Designing a minibinder against an Aha1-like protein from Dyella

A phenylalanine sits on one of the target's helices, with an arginine one turn away and a pair of histidines in a loop across the site. The target was the Activator of Hsp90 ATPase homologue 1/2-like C-terminal domain-containing protein from Dyella, possibly just one domain of it, and the binder was a helical miniprotein of 93 residues. All structures and binding effects here were inferred by computation, not observed in experiments.

Target sequence: MTESLVPECFTEAVHIAAPVAAVWGALASSEHMGAWMGDPSMDVRVETTWQVGTHFVVRGVHHVPFENSGVLLAFEPMKRLAYSHLSSLSGLPEEPSSYTTLDFVMEADGHGTLLSLSACGFPTESIYRHLRFYWAGTLEVFKRYVESNA

Starting binder: SLFAEIALKRYEEEFKEFIKEMKEYFNKLGLKKIKDKVLEKIKKANLKTPNDYPKIFDDLIKIVKEQAGGYEEEDIKKALTFLKDTQLVFSPG

Folding the sequences together gives this model.
């Protein structure tokens, strides 16, 4: 039996050919998130007041309805957006050890914006594999979304 | 959609790796006949959208449950867990 190794964190980064304000505007927007986080058939909707400490929820329909629930942890315009994440599809109880944190940091880079996502705290190997797989692709979607709208 | 355009290529590549892993694991568990039926289902599948990828796992899980007779319960449980864990990888958000 091979032992399962799950890192505490992973980081993915993407360079976006757009100013920080444009990157922020697409990231910290419920409507834009609904557009770039999934296919239109998934009807992705982001529910948040953008107040730190309040619920941050992503809902949609993939092969079944899903709800990714968490709390907004940081909201620093043009610098940082962070929230916690527990998917209804995981089957885990709503307790602190079940949550992953997602932490987006951006900074101006001479020809655009460097956007980094750090994801930390994985309850299971399957959740780690899912989040790493999903975000590696979706950051590229986000990059192209911002660049096509800039 | 832009998501679908990028996701489908990535989903196709990851699904090919799943097939390779599944063949090896099901053989290790002694589930060769179940493996063959799963492969036949995959061969007939028309995976066109991102949603098709997690959805096909419902069918694969059903095949394992339907063909479980005559096998050790623990081996069937391991196969089902493998499929359910892999299905999660293809889930949204």
């Amino acid at each position: 039996m091979t032992e399962s190794l799950v890192p505490e964190c992973f980081t993915e980064a993407v360079h976006i050919a757009a100013p920080v304000a444009a990157v922020w505007g697409a990231l910290a927007s419920s409507e834009h998130m609904g557009a770039w986080m999934g296919d239109p058939s998934m009807d992705v909707r982001v529910e948040t007041t953008w107040q730190v400490g309040t619920h941050f929820v992503v809902r949609g329909v993939h092969h079944v309805p899903f709800e990714n629930s968490g709390v907004l942890l940081a909201f620093e315009p043009m610098k940082r957006l962070a929230y916690s994440h527990l998917s209804s599809l995981s089957g885990l109880p709503e307790e602190p050890s079940s949550y992953t944190t997602l932490d987006f940091v951006m900074e101006a880079d001479g020809h655009g914006t460097l956007l980094s996502l750090s994801a930390c705290g994985f309850p299971t190997e399957s959740i780690y594999r899912h989040l790493r797989f999903y975000w590696a692709g979706t950051l590229e979607v986000f990059k192209r979304y911002v660049e096509s709208n800039a | 959609s832009l998501f679908a355009e990028i996701a489908l290529k990535r989903y196709e590549e990851e699904f090919k790796e799943f097939i390779k892993e599944m063949k090896e694991y099901f053989n290790k568990l002694g589930l060769k006949k179940i493996k063959d039926k799963v492969l036949e289902k995959i061969k007939k599948a028309n995976l066109k959208t991102p949603n098709d990828y997690p959805k096909i796992f419902d069918d694969l899980i059903k095949i394992v449950k339907e063909q479980a007779g005559g096998y050790e319960e623990e081996d069937i449980k391991k196969a089902l867990t493998f499929l359910k864990d892999t299905q999660l990888v293809f889930s949204p958000g």

That phenylalanine is the target's Phe133, and the arginine is Arg129. In the starting model, the binder's first helix ran along the target from Tyr145 to Arg129. Its third helix met the target's His62 and His63, while its fourth helix and tail lay against the target's Ser126 and His130. Each round made one or more replacements in the best binder so far, the parent sequence, and was judged against it.

The first round changed glutamate 14 to isoleucine, and this variant of the binder was predicted to lose a great deal of affinity. The glutamate, on the first helix, had packed against the target's Phe133 and formed a salt bridge with Arg129. Isoleucine kept the packing but offered no charge. The binder's Glu21 took up a bridge to Arg129, apparently without making good the loss.

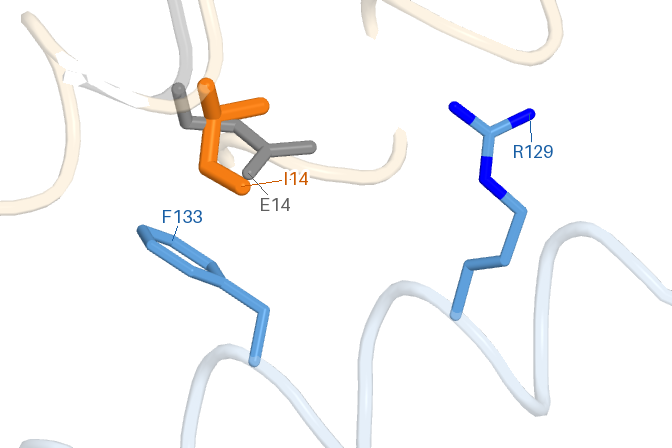
Glutamate 14 to isoleucine beside target Arg129 and Phe133, with the old side chain in gray, the new one in orange and the target's residues in blue. In every panel, a dashed line is a polar contact in that particular model; the text goes by what most predictions agree on, which may be fewer bonds.

Round two combined glutamate 14 to glutamine, glutamate 21 to phenylalanine and proline 50 to methionine. The computed verdict was destabilizing for binding. Glutamine has nearly the shape of glutamate but is neutral, and the bridge to the target's Arg129 disappeared. Phenylalanine found no steady partner, and methionine only grazed the target. Lost charge was a plausible cause, though the three replacements could not be separated.

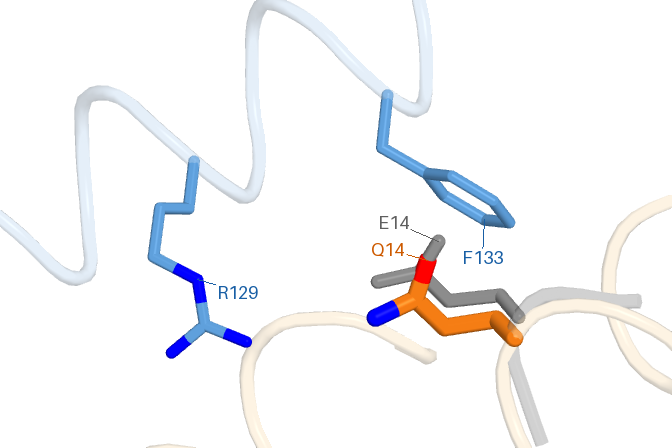
Glutamate 14 to glutamine, with target Arg129 and Phe133.

Next came glutamate 5 to serine, arginine 10 to leucine and leucine 88 to arginine, together expected to weaken the complex. Position 5 had no stable contact either way. Leucine at 10 still rested on the target's Phe133, Ala136 and Gly137, but could not donate the arginine's hydrogen bond to the Phe133 backbone. Arginine at 88, on the fourth helix, gave up snug contacts with the target's Leu89, Ser126 and Ile127, a largely greasy patch that probably suited a charge poorly.

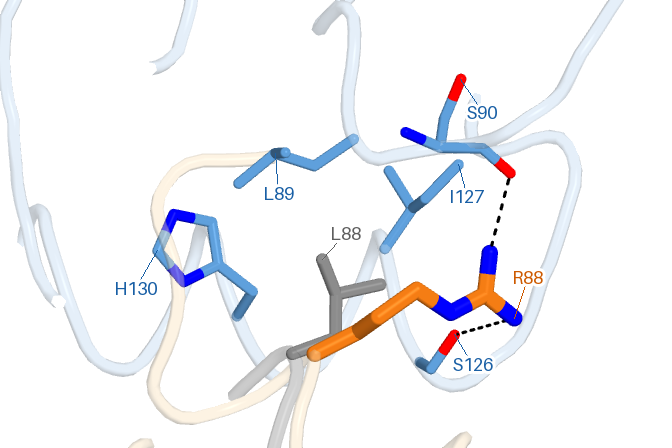
Leucine 88 to arginine, with target Leu89, Ser126, Ile127 and His130.

The proline 54 to valine variant was predicted to lose affinity. Both side chains lay against the target's His62 and His63 from the third helix, and the binder even picked up polar contacts elsewhere. The contacts did not explain this result.

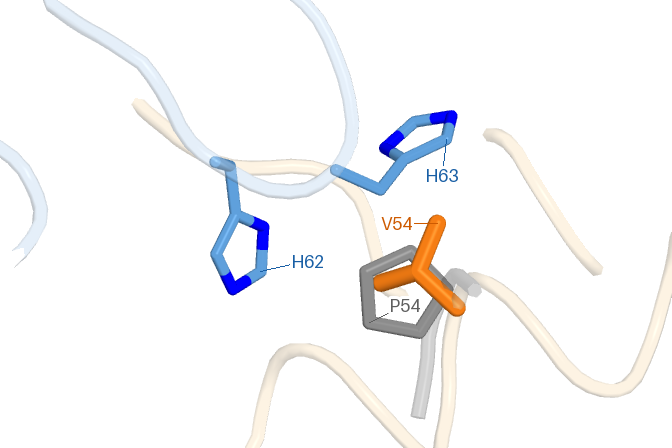
Proline 54 to valine, with target His62 and His63.

In round five the replacement was asparagine 51 to serine, and the modelled effect on binding was neutral. Asparagine had hydrogen-bonded to the target's His62. With serine, the binder's backbone made that link, and the residue touched both His62 and His63. A smaller polar side chain seemed sufficient, and the parent sequence stayed as it was.

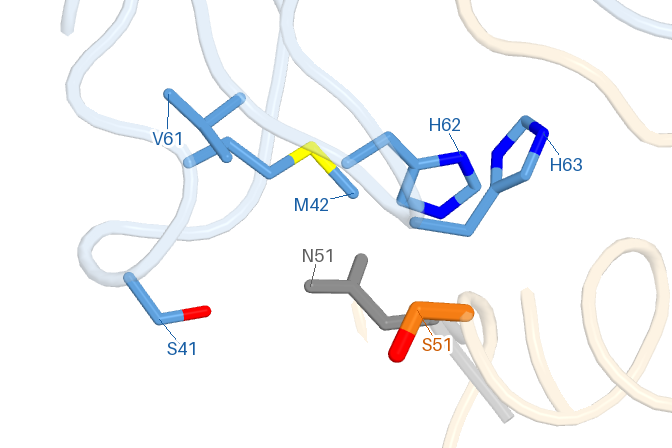
Asparagine 51 to serine, with target Met42, His62 and His63.

Changing arginine 10 to histidine, glutamate 14 to lysine and aspartate 85 to alanine was expected to weaken the complex. Histidine traded the hydrogen bond to the target's Phe133 backbone for one to Glu140. Lysine put a positive charge near the target's Arg129, where the salt bridge had been, and alanine dropped the aspartate's hydrogen bond to Ser126. Any of these could have contributed.

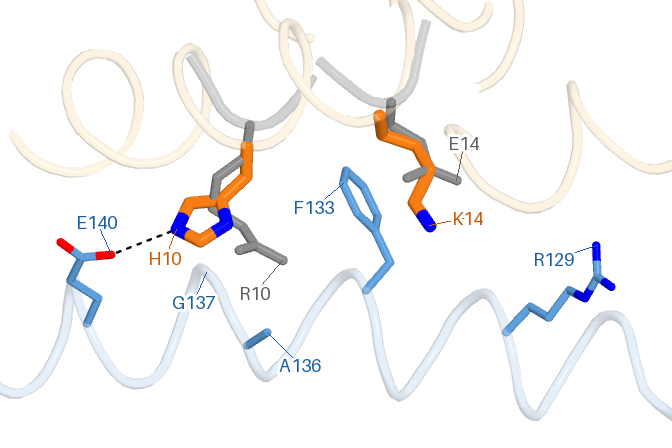
Arginine 10 to histidine and glutamate 14 to lysine, with target Arg129, Phe133 and Glu140.

The variant with leucine 2 to glutamine, glutamate 14 to aspartate and leucine 88 to phenylalanine was predicted to lose much of its affinity. Glutamine kept contact with the target's Arg144 but left the hydrophobic Val141 and Tyr145. Aspartate retained the negative charge yet made no bridge to Arg129, presumably because it is one carbon shorter. Phenylalanine spread across more of the target than leucine had, but that did not rescue the combination.

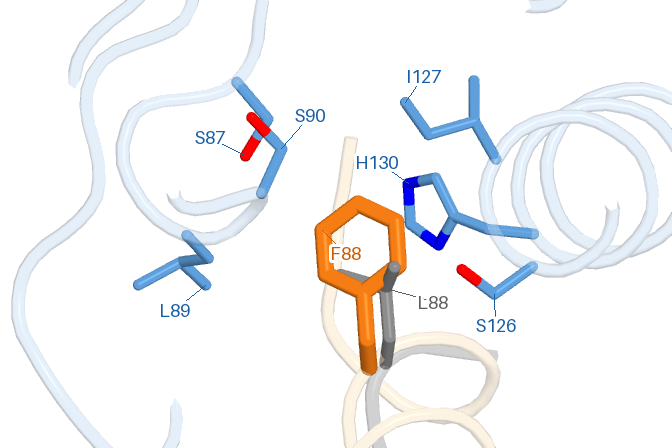
Leucine 88 to phenylalanine, with target Ser87, Leu89, Ser90, Ser126, Ile127 and His130.

Round eight paired arginine 10 to tryptophan with phenylalanine 90 to histidine, and was computed to be strongly destabilizing for binding. The variant could not be placed reliably on the target, so its contacts were unknown. A rigid tryptophan may have fitted badly where arginine had lain over the target's Ala136 and Gly137. Alternatively, replacing Phe90, which had hardly met the target, may have disturbed the binder's own fold.

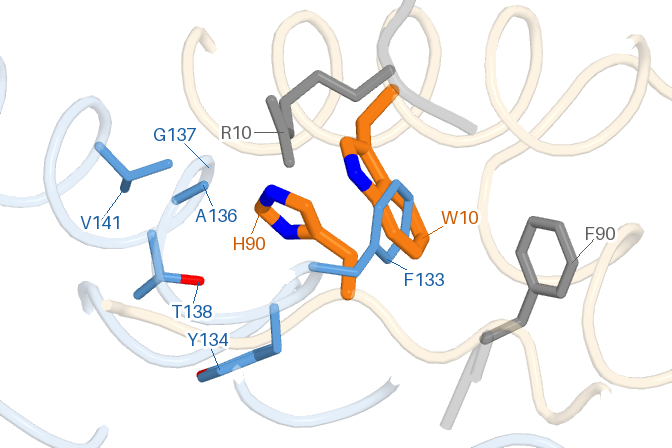
Arginine 10 to tryptophan and phenylalanine 90 to histidine, overlaid on the parent's pose, with target Phe133, Ala136 and Gly137.

Replacing proline 92 with alanine was expected to strengthen the complex. This tail residue kept its packing on the target's His62 and Phe66 but lost a backbone hydrogen bond to His130. Elsewhere, the binder's Tyr11 gained a hydrogen bond to His62 and its Glu21 bridged to Arg129, while its Arg10 let go of Phe133. Removing proline's ring may have freed the tail and let the interface settle differently. This variant became the parent sequence.

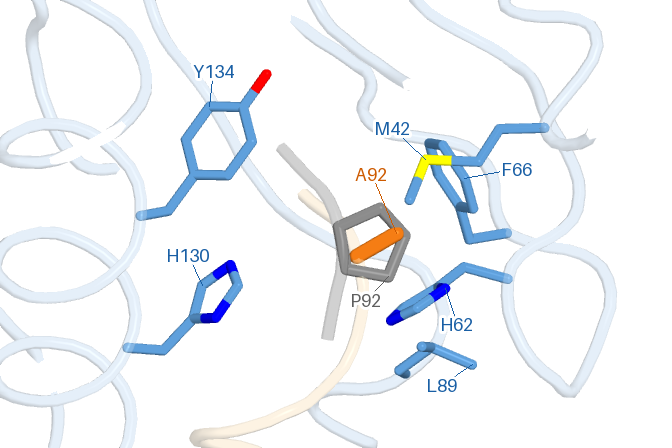
Proline 92 to alanine, with target His62, Phe66 and His130.

The glutamate 14 to tryptophan variant was predicted to lose affinity. The large ring packed on the target's Phe133, as glutamate had, but the salt bridge to Arg129 was gone, and the binder's Lys55 and Asp58 lost touch with His63. Aromatic contact seemed no substitute for a charge that could reach the arginine.

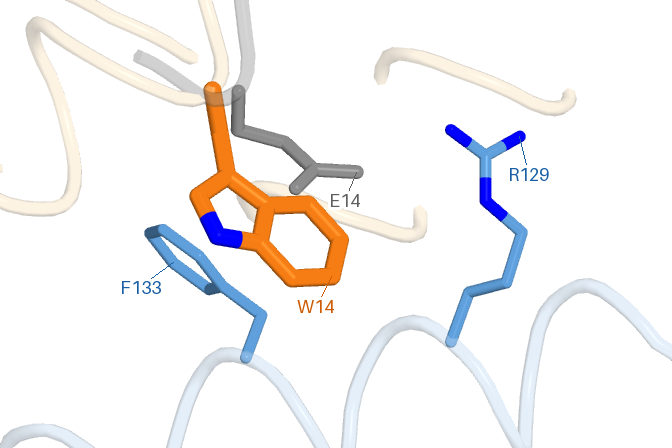
Glutamate 14 to tryptophan, with target Arg129 and Phe133.

Round eleven brought glutamate 21 to tryptophan and aspartate 85 to asparagine, with a computed verdict of severely destabilizing. Tryptophan exchanged the salt bridge to the target's Arg129 for packing on Glu125, Ser126 and Arg129, while residue 85 made a backbone hydrogen bond to Ser126. The whole binder shifted, its Glu14 lost its bridge too, and its Tyr11 left His62 and Phe133. That displacement probably outweighed the new packing.

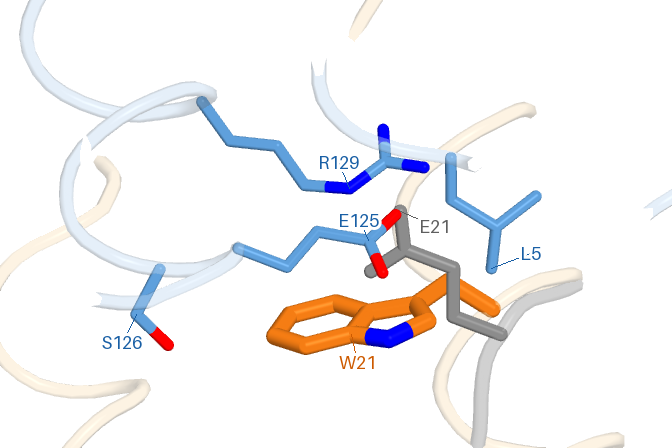
Glutamate 21 to tryptophan, with the old binder overlaid on the new pose, beside target Glu125, Ser126 and Arg129.

Proline 50 to leucine, asparagine 51 to serine and serine 91 to glutamine were together expected to strengthen the complex. Leucine reached the target's Met42, while serine at 51 gave up a hydrogen bond to the His63 backbone. Glutamine, longer than the serine it replaced in the tail, bonded to the target's His62 backbone and packed on its Leu89. The binder's Arg10 also regained Phe133. The replacement at 51 had been neutral alone, so the other two were likelier contributors. All three were carried forward.

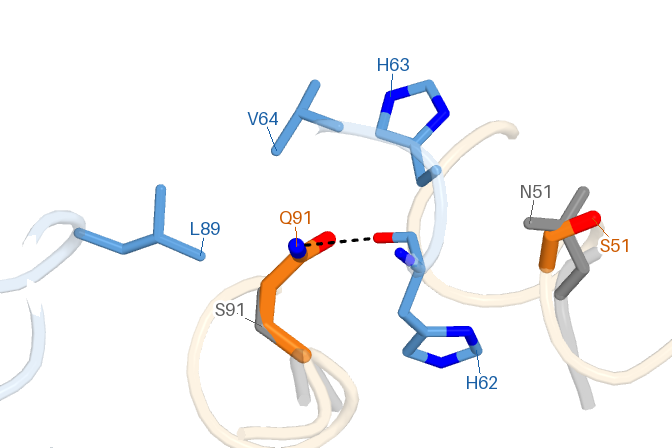
Serine 91 to glutamine and asparagine 51 to serine, with target His62, His63 and Leu89.

The variant with phenylalanine 3 to tyrosine and alanine 7 to asparagine was predicted to gain affinity. Tyrosine kept the ring's seat on the target's Met37, Gly38, Asp39, Met42 and Val141, though it lost Tyr134. Asparagine merely brushed Gly137 and Val141. The binder's Leu88 gained contact with Ser126 as its Leu50 slipped off Met42. These small shifts offered no clear reason for the gain, and both replacements entered the parent sequence.

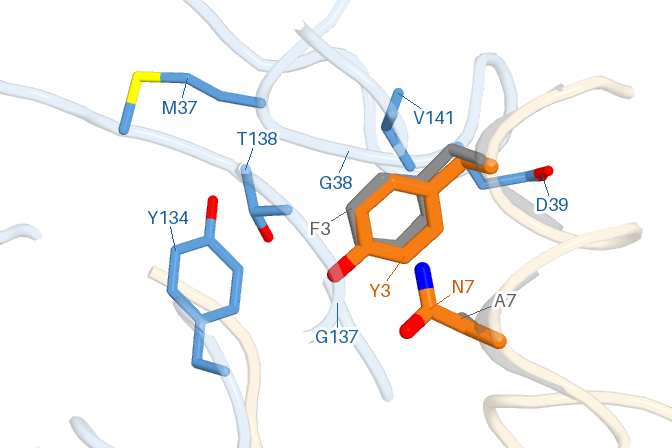
Phenylalanine 3 to tyrosine and alanine 7 to asparagine, with target Met37, Asp39, Tyr134, Gly137 and Val141.

In round fourteen the change was leucine 50 to methionine, modelled as neutral for binding. Leucine by then only skimmed the target. The more flexible methionine settled against the target's Asp39, but the binder's Pro54 lost His62 and its Ala92 lost Met42. The trade looked roughly even, and leucine stayed.

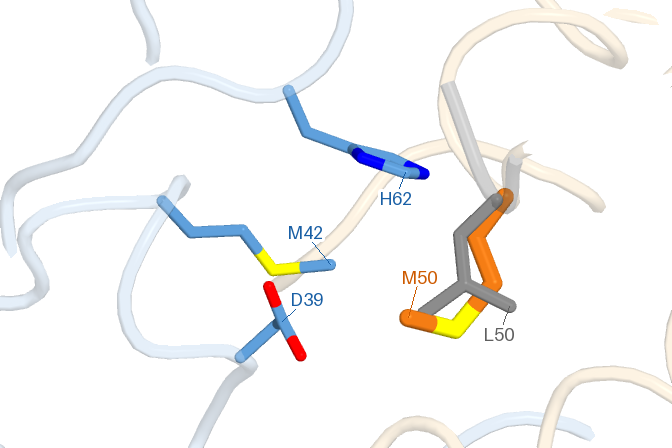
Leucine 50 to methionine, with target Asp39, Met42 and His62.

Changing glycine 93 to serine was expected to leave the complex about as stable as before. Glycine, at the tip of the tail, had bonded through its backbone to the target's Asn68 and His130. Serine held both partners and added packing on Phe66. There was apparently room for a small side chain but little to gain, so it was not kept.

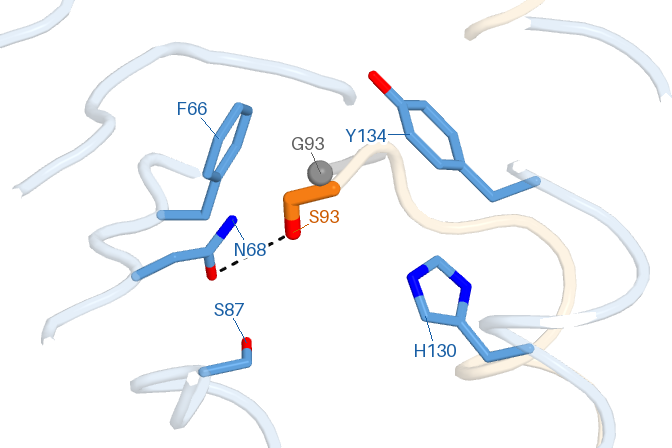
Glycine 93 to serine, with target Phe66, Asn68 and His130.

The variant with glutamate 21 to aspartate, aspartate 58 to arginine and glycine 93 to threonine was predicted to keep about the same affinity. The shorter acid at 21 no longer reached the target's Arg129, and arginine at 58 lost the hydrogen bond to His63. Threonine lost the link to His130 but held Asn68 and nestled among the target's Met37, Val58, Phe66 and Tyr134. Gains and losses may have cancelled, and the parent sequence was retained.

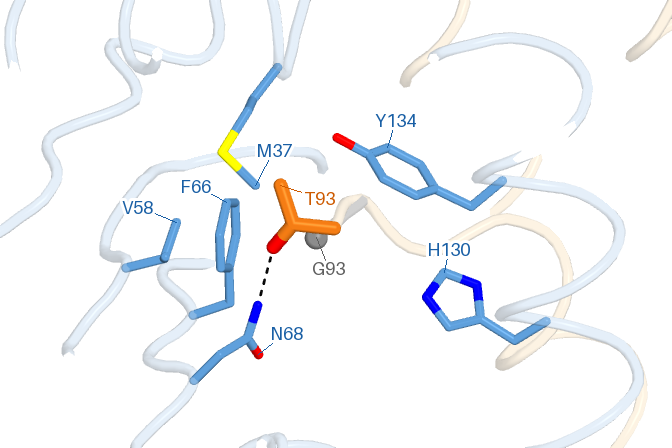
Glycine 93 to threonine, with target Met37, Val58, Phe66, Asn68 and Tyr134.

Round seventeen joined lysine 55 to arginine with glutamine 87 to isoleucine, and the computed verdict was neutral. Arginine, another long, positive side chain, leaned on the target's His63 as lysine had. Glutamine had scarcely reached that histidine, and isoleucine made no lasting contact. Neither replacement was adopted.

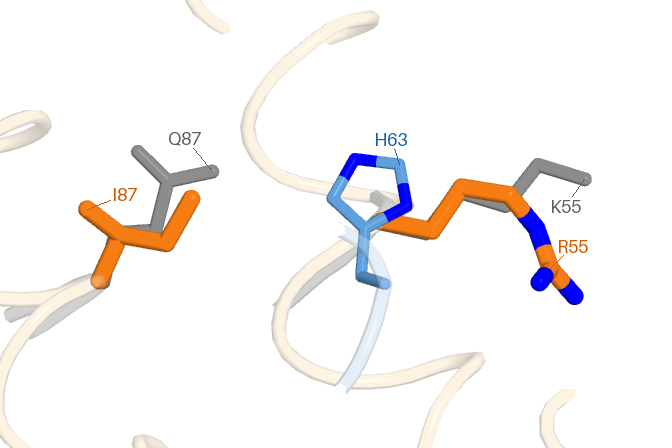
Lysine 55 to arginine and glutamine 87 to isoleucine, with target His63.

The best design was therefore the one from round thirteen, carrying Tyr3, Asn7, Leu50, Ser51, Gln91 and Ala92. It was predicted to bind far better than the starting binder, with a confidently modelled interface.

Final binder: SLYAEINLKRYEEEFKEFIKEMKEYFNKLGLKKIKDKVLEKIKKANLKTLSDYPKIFDDLIKIVKEQAGGYEEEDIKKALTFLKDTQLVFQAG

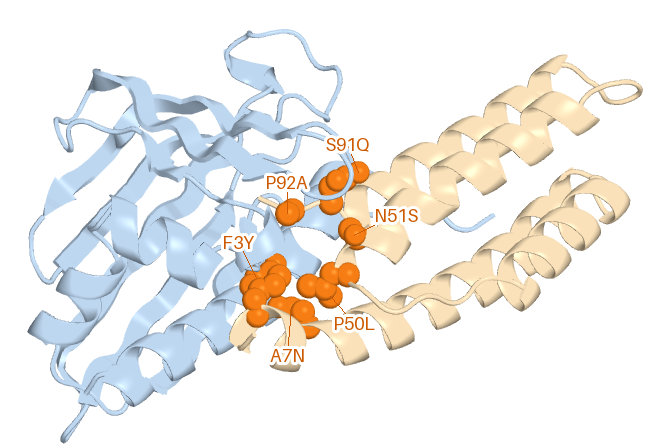
The final complex, with the target in pale blue, the binder in pale orange and side chains that differ from the start as orange spheres.

For this target, the predictions favored a first helix that laid Leu2, an aromatic ring at 3 and Ile6 around the target's Val141, then gathered Arg10, Tyr11 and Glu14 on its Phe133. Glutamate at binder position 14 was the clearest preference: every variant that replaced it lost that bridge to the target's Arg129 and fared worse. The binder's Glu21 added a second bridge but seemed more dispensable. Arg10 and Leu88 looked worth keeping, although they were only ever replaced alongside other residues.

Across the site, the predictions favored proline over valine at binder position 54, against the target's His62 and His63. In the tail they favored alanine over proline at 92 and, less certainly, glutamine at 91, with the backbone bonding to the target's His130 and Asn68. Binder positions 50, 51, 55, 87 and 93 appeared tolerant. The things to avoid were a neutral, positive or shortened side chain at 14 and, on evidence from combined replacements, tryptophan at 10 or 21, a charge at 88 and a polar residue at 2.